Biochemist: The target is a carrier domain-containing protein from Streptomyces, with this sequence: MPQPADLASVRAFVERELVDFGAEPDAITDQARLDELEIDSLGVVELTASVKREFGADVPLEALTKDLTVAAVVALIQDAAAA

The starting binder is a nanobody, numbered sequentially along its chain: QWQLVESGGGLVQAGGSLRLSCTASGFPISRAAMGWYRQTAGNEREWVALILRSGSTFYADSVKGRFTISRDNAKNTVYLQMNSLKPEDTAVYYCTAFRMSRTRPSAAYWGQGTPVTVSS

Folding the sequences together gives this model.
């Protein structure tokens, strides 16, 4: 079932998923890019699927490029969940 | 059908400015997150800027402080103001719209691109 997409919930979920994909927890800042966290194309695809399952947020894969910052990713997910 | 048309590209000397425009037809941009990307030959498209339906804006580090994304929902147009241009900003610039929906599949739409050349 989709979960509420408030900022704290989305931010925490994204951080958890990034750690699961191999990012170092201390490196996950709002200004960090996904590629700086060593998240590859497969990780981005999996993140897209996870956010759809968790929040009902259907974010186009093309929107979640590896050079986006964590803050931009979180904001995109919130924007999609509010649609 | 969604259609995005960019304009405003061209040749400019380093230090100069350009304003790119992207006008949508077939859909109100108020319902989309809008972005600008750029691409040089042989490379993947690089994210430049993003503006959400909320009005929140995000920028790549390489353009932060020099570029400003904005939207005019009444004119169905998104802009990229590019100041203090550098030769490394040379690229084809693409406008994009990210349709996000809870009831229909999401989609990404792209314009044709507008070339920008910054000469030293």
């Amino acid at each position: 079932m989709p979960q509420p997409a408030d900022l704290a919930s989305v931010r925490a979920f994204v951080e958890r998923e990034l750690v699961d994909f191999g990012a170092e927890p201390d490196a996950i800042t709002d200004q960090a890019r996904l590629d700086e966290l060593e998240i590859d194309s497969l990780g981005v695809v999996e993140l897209t699927a996870s956010v759809k399952r968790e929040f009902g947020a259907d974010v186009p894969l093309e929107a979640l490029t590896k050079d986006l910052t964590v803050a931009a990713v979180v904001a995109l997910i919130q924007d999609a969940a509010a649609a | 059908q969604w259609q995005l048309v960019e304009s405003g590209g061209g040749l400019v000397q380093a230090g100069g400015s350009l304003r790119l425009s992207c006008t949508a037809s077939g859909f109100p941009i108020s319902r989309a997150a809008m972005g600008w990307y750029r691409q040089t030959a042989g490379n993947e498209r690089e994210w430049v800027a993003l503006i959400l339906r909320s009005g929140s804006t995000f920028y790549a580090d390489s353009v932060k402080g020099r570029f400003t994304i904005s939207r005019d929902n009444a004119k169905n147009t998104v802009y990229l103001q590019m100041n203090s241009l550098k030769p490394e900003d040379t690229a084809v610039y693409y406008c994009t719209a990210f349709r996000m929906s809870r009831t229909r599949p999401s989609a990404a739409y792209w314009g044709q691109g507008t070339p920008v050349t910054v000469s030293s």

Structural biologist: All the structures and changes in binding we discuss are computed predictions, not measurements.

Biochemist: The first round changes S to D at position 106, in the binder's CDR3. What does the serine touch, and what happens?

Structural biologist: It hydrogen-bonds with target D58 through both backbone and side chain, and rests against target P60. The mutation is disfavored by the calculation, so the starting design remains our template, the best sequence so far. Aspartate lies along target D58, V59 and P60 without those bonds. Losing them, and placing one acid beside another, probably explains the cost.

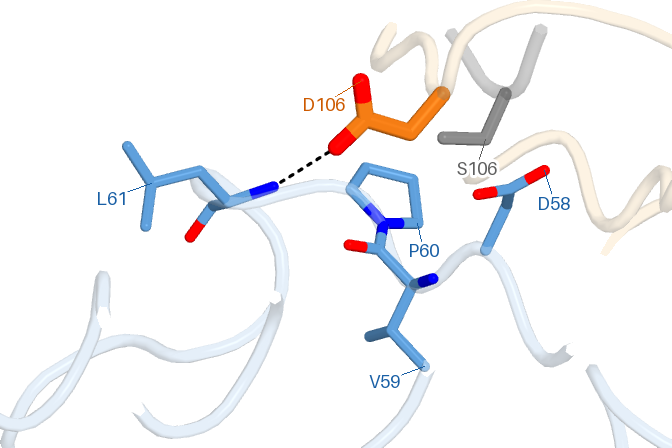
S to D at position 106 near target D58, V59 and P60, with the old side chain gray, the new one orange and target residues blue. Throughout, dashed lines are the polar contacts of just the one model drawn; a bond that most other predictions lack is treated as absent in the text.

Biochemist: What about R to G at position 53, in CDR2?

Structural biologist: The arginine forms a salt bridge with target D79, hydrogen-bonds to its backbone and touches target A83. Glycine performs about the same in silico, and the template stays. It only grazes D79, which suggests that the arginine's contacts bring little net benefit.

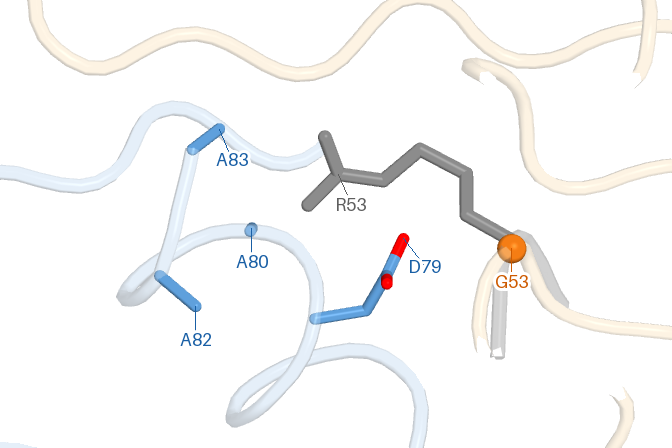
R to G at position 53, with target D79, A80 and A83.

Biochemist: Next is S to Y at position 106, replacing the serine bonded to target D58.

Structural biologist: That is strongly disfavored by the calculation and is dropped. The variant cannot be placed reliably on the target, so I can't describe its contacts. The ring may be too large for a spot where serine approaches the target's backbone closely.

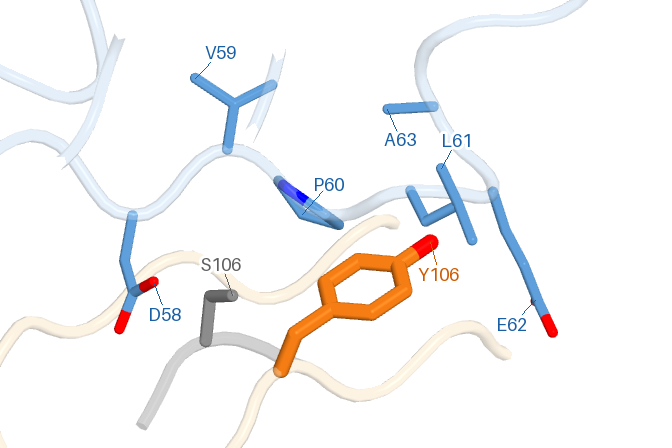
S to Y at position 106, with the target stretch from D58 to A63.

Biochemist: And R to S at position 53, giving up the salt bridge to target D79?

Structural biologist: Serine outperforms arginine in silico, and this variant becomes the template. The new residue hydrogen-bonds to target D79. My inference is that it supplies a polar contact glycine lacks, without the cost of holding a long, flexible arginine in place.

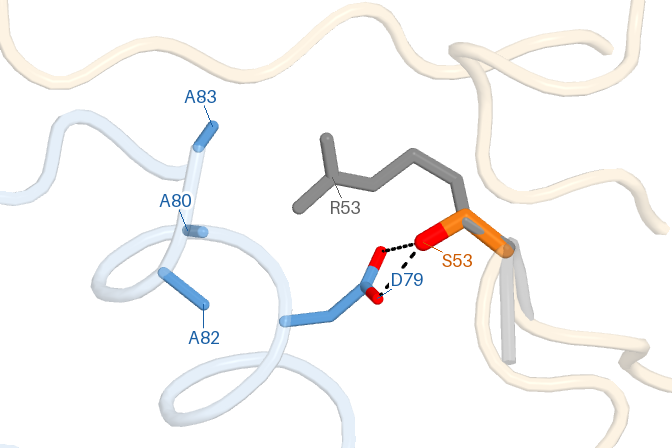
R to S at position 53, shown with target D79, A80 and A83.

Biochemist: On this template, binder S106 still bonds to target D58 and touches P60. How does S to Y at position 106 fare here?

Structural biologist: It underperforms by a wide margin in silico, so serine stays. Again there is no trustworthy model of the complex. The change in CDR2 apparently does nothing to help CDR3 accommodate a tyrosine.

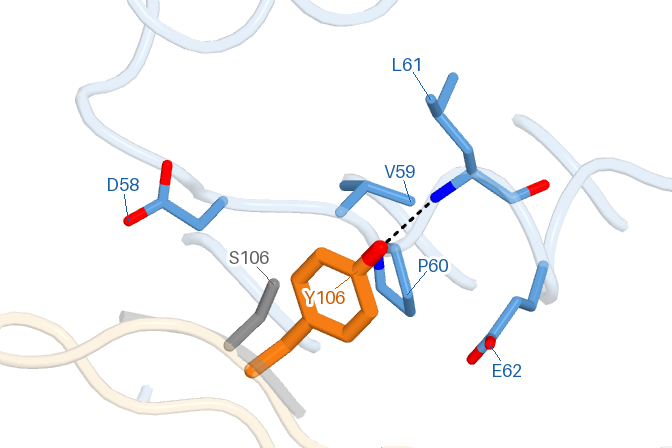
S to Y at position 106, with the target stretch from D58 to E62.

Biochemist: What does F to W at position 58, in the binder's CDR2, do?

Structural biologist: The phenylalanine covers A71, A72 and A75 on a target helix. The calculation disfavors tryptophan, and it isn't kept. It covers the same alanines, so the contacts don't explain the result. Perhaps the larger ring sits less comfortably on that patch.

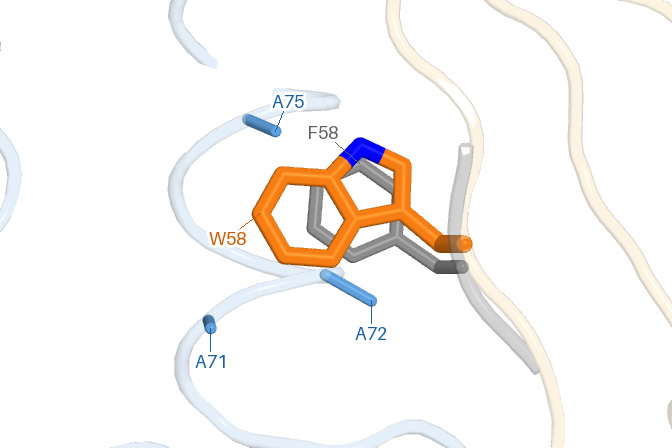
F to W at position 58, beside target A71, A72 and A75.

Biochemist: Also in CDR2, how about L to W at position 52?

Structural biologist: The leucine leans on target A75, L76 and D79. Tryptophan is heavily disfavored by the calculation, leaving the template unchanged. It keeps those neighbors and even adds a hydrogen bond to the backbone of target A72. I suspect its bulk strains the fit against the helix more than that bond can repay.

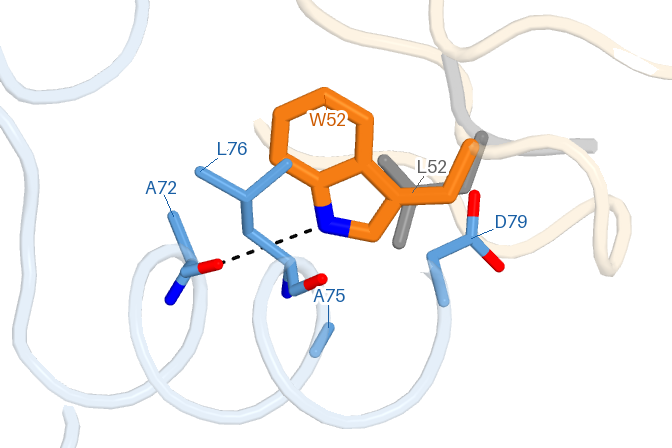
L to W at position 52, with target A72, A75, L76 and D79.

Biochemist: This round is in CDR1, with A to L at position 33.

Structural biologist: The alanine just brushes target L76 and D79. Leucine greatly underperforms it in silico and is set aside. The new side chain reaches target L76, but binder L52 loses that same partner, binder M100 leaves target D79, and binder S101 loses a backbone hydrogen bond with target D58. The added volume seems to displace other parts of the interface.

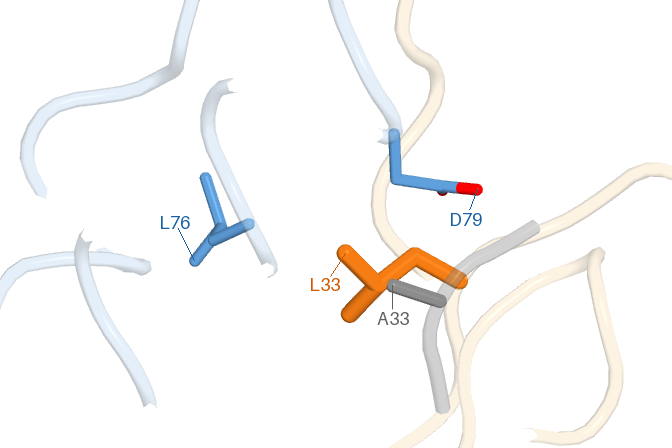
A to L at position 33, near target L76 and D79.

Biochemist: What happens with R to N at position 104, in CDR3?

Structural biologist: The arginine has only a glancing contact with target D58. The mutation is neither favored nor disfavored by the calculation, so arginine stays. Asparagine is similarly detached, suggesting that this side chain contributes little to the interface.

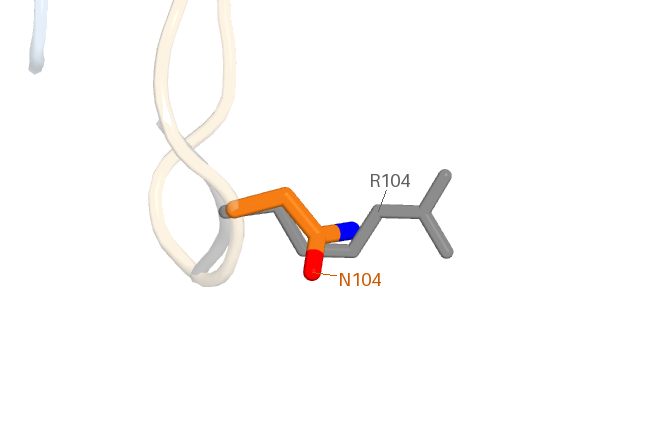
R to N at position 104, with no target residue near enough to be drawn.

Biochemist: And S to E at position 53, where the serine hydrogen-bonds to target D79?

Structural biologist: Glutamate underperforms in silico, and the template keeps serine. The new residue bonds to target D79 through its backbone, but brings its own negative charge close to that acid. Repulsion is a likely cause.

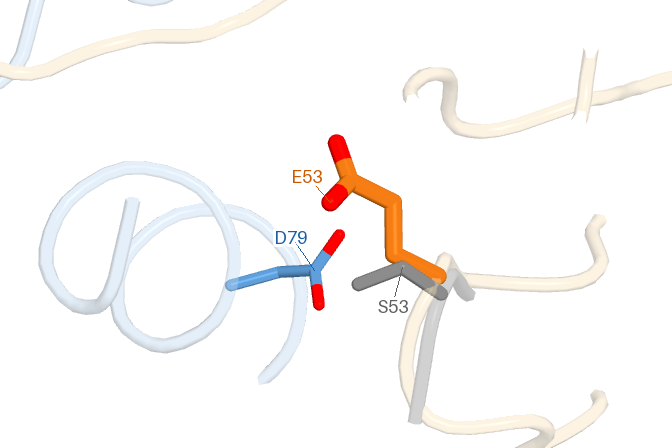
S to E at position 53, beside target D79.

Biochemist: How about M to F at position 100, in CDR3?

Structural biologist: The methionine spans V59 and P60 on a target loop and L76, D79 and A80 on the helix. Phenylalanine is favored by the calculation and joins S53 in the template. It contacts target P60, D79 and A80, while binder S53 and S106 gain backbone-mediated hydrogen bonds with target D79 and D58, respectively. Some other contacts disappear, so the benefit may come from a rigid ring seating the binder better.

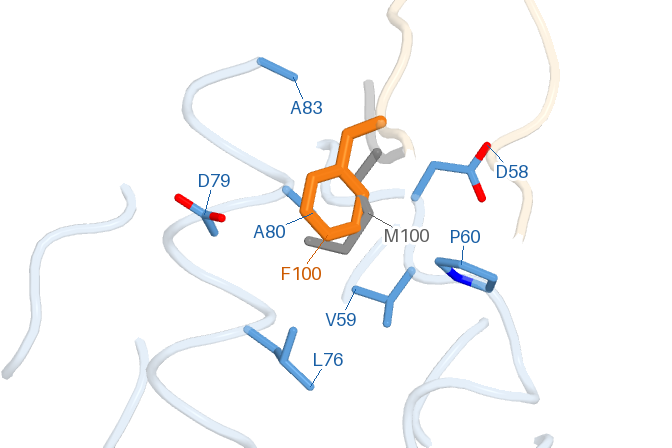
M to F at position 100, among target V59, P60, L76, D79 and A80.

Biochemist: With that ring in place, what about S to R at position 53? The serine now holds target D79 by both backbone and side chain.

Structural biologist: The calculation disfavors the reversal, so serine remains. Arginine recovers its salt bridge with target D79 and its contact with target A83. An exposed salt bridge often barely repays the cost of shedding water and losing flexibility, which may be the case here.

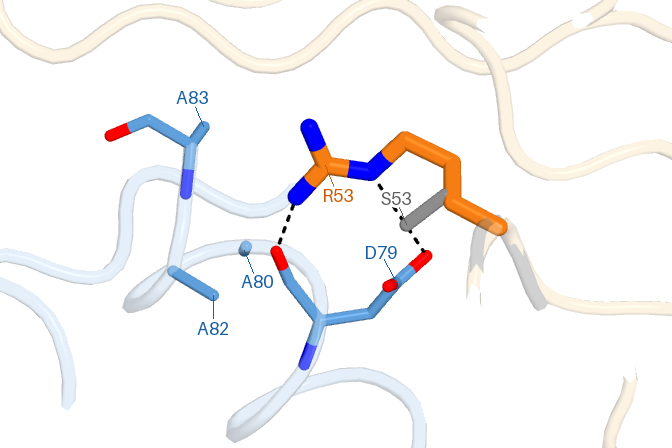
S to R at position 53, with target D79, A80 and A83.

Biochemist: What comes of R to Y at position 102, in CDR3?

Structural biologist: The arginine lies against A83, the target's terminal residue, and hydrogen-bonds to its backbone. Tyrosine underperforms in silico and is not carried forward. It merely skims target P2, G56 and A83. Arginine's reach and hydrogen-bond donors probably suit the exposed backbone oxygens better.

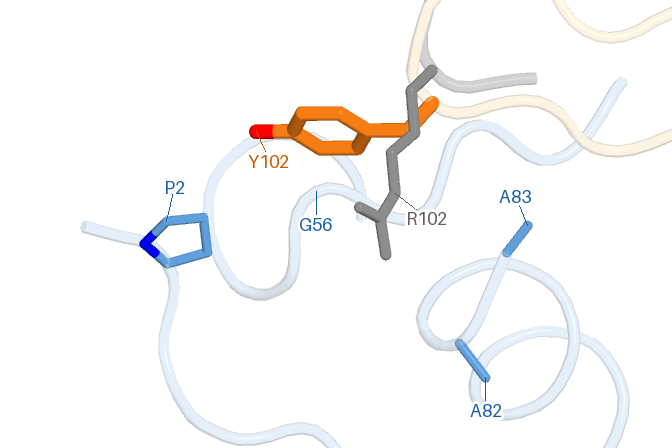
R to Y at position 102, with target P2, G56 and A83.

Biochemist: Now take S to L at position 106, where serine bonds to target D58 and meets P60.

Structural biologist: That mutation is strongly disfavored by the calculation, and the template holds. Leucine still touches target D58, but the hydrogen bonds and the P60 contact are gone. Taken with aspartate and tyrosine, this suggests the site needs both serine's small size and its hydroxyl.

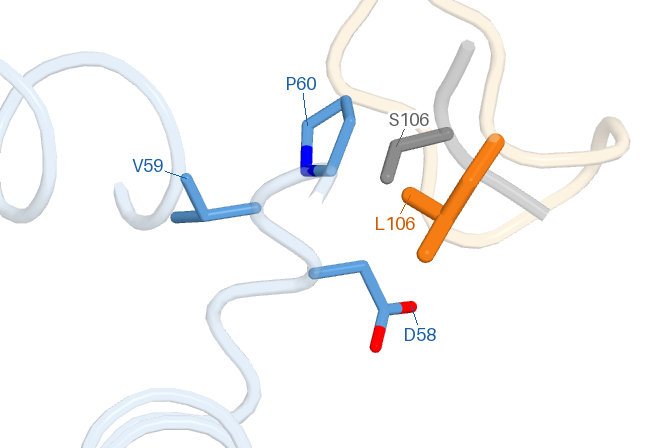
S to L at position 106, near target D58, V59 and P60.

Biochemist: What about S to H at position 53, again replacing the serine bonded to target D79?

Structural biologist: Histidine underperforms the template in silico and is dropped. It preserves the hydrogen bonds and presses against target D79, while binder Y37, in the framework, loses contact with target T65. The local contacts offer no clear explanation, though the larger side chain might shift how the binder sits.

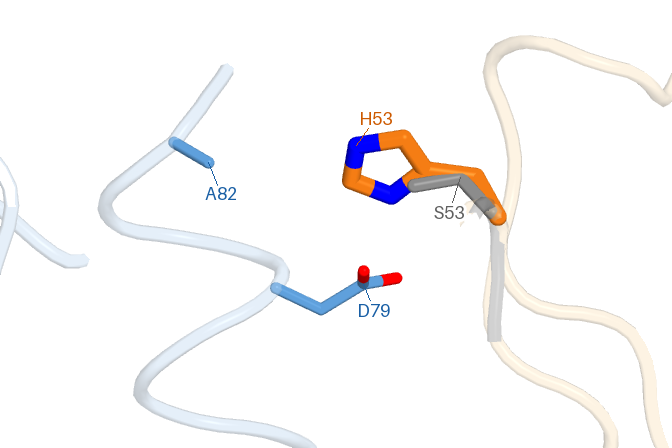
S to H at position 53, with target D79 and A82.

Biochemist: And L to A at position 52, where leucine rests on target A75, L76 and D79?

Structural biologist: Alanine is favored by the calculation and enters the template. It hardly reaches target A75 and D79, but binder L50 now meets target A72 and binder Y37 hydrogen-bonds to target T65, although binder S106 gives up a bond to target D58. Less bulk may let the surrounding surface settle closer, which would also fit the tryptophan result.

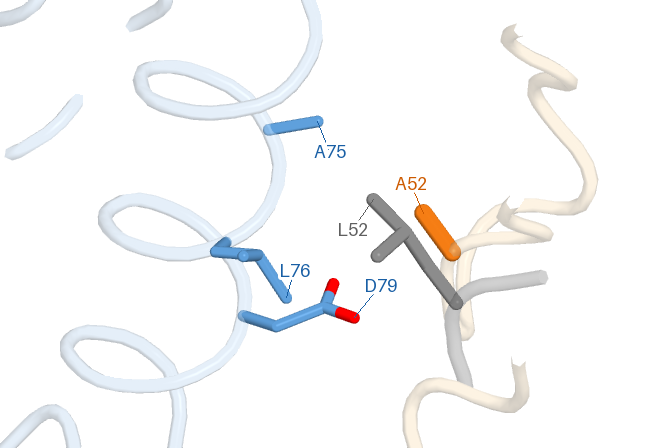
L to A at position 52, beside target A75, L76 and D79.

Biochemist: How does A to P at position 107, in CDR3, turn out?

Structural biologist: The alanine lightly touches target P60. Proline underperforms in silico, so alanine stays. The proline makes no consistent contact with the target, and the contacts alone don't account for the outcome. It may constrain the backbone next to binder S106 unfavorably.

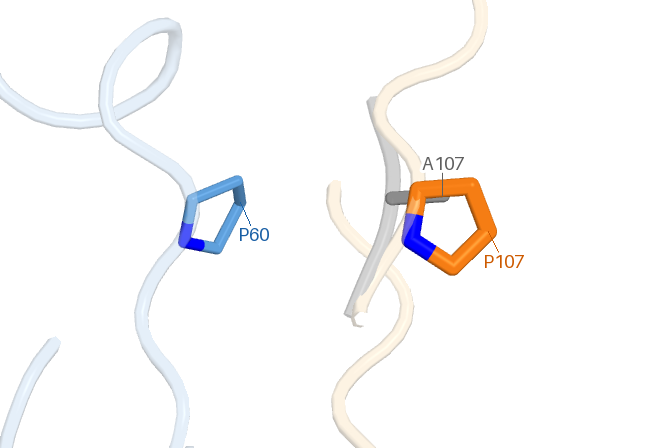
A to P at position 107, near target P60.

Biochemist: Which design ranks highest overall?

Structural biologist: The one combining L to A at position 52, R to S at position 53 and M to F at position 100. It far outperforms the start in silico, and its interface is predicted with confidence. Its sequence is: QWQLVESGGGLVQAGGSLRLSCTASGFPISRAAMGWYRQTAGNEREWVALIASSGSTFYADSVKGRFTISRDNAKNTVYLQMNSLKPEDTAVYYCTAFRFSRTRPSAAYWGQGTPVTVSS

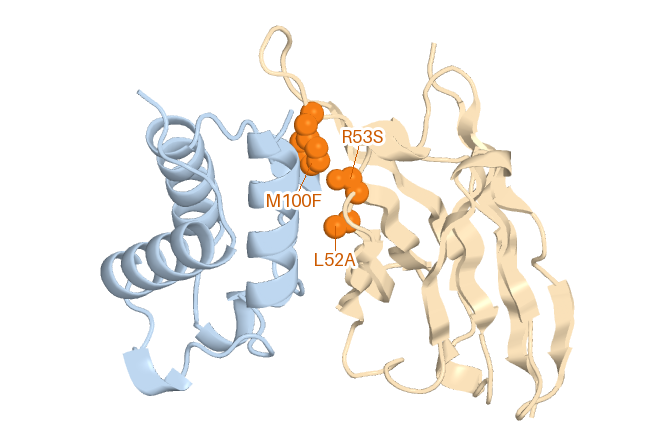
The final complex, with the target pale blue, the binder pale orange and the side chains that differ from the start as orange spheres.

Biochemist: So what does this target want from a binder?

Structural biologist: The predictions favor a hydrophobic face with well-placed hydrogen bonds around it. Binder F100 bridges target P60 and the helix at D79 and A80, while binder W47, L50 and F58 cover the target surface around L68, A71, A72, A75 and L76. Phenylalanine is preferred to methionine at binder position 100 and to tryptophan at 58. Binder Y37, F98 and A108 meet target T65, A63 and E62, respectively, though their preferences, like those of W47 and L50, are untested.

For the polar contacts, the calculation favors serine at binder position 106 against target D58, serine at 53 against target D79, and arginine at 102 reaching the backbone at the target's end. It also prefers small alanines at binder positions 33 and 52, next to the helix. It disfavors acids facing target D58 or D79 and proline at binder position 107, and the largest predicted penalties come from bulky side chains at binder positions 33, 52 and 106.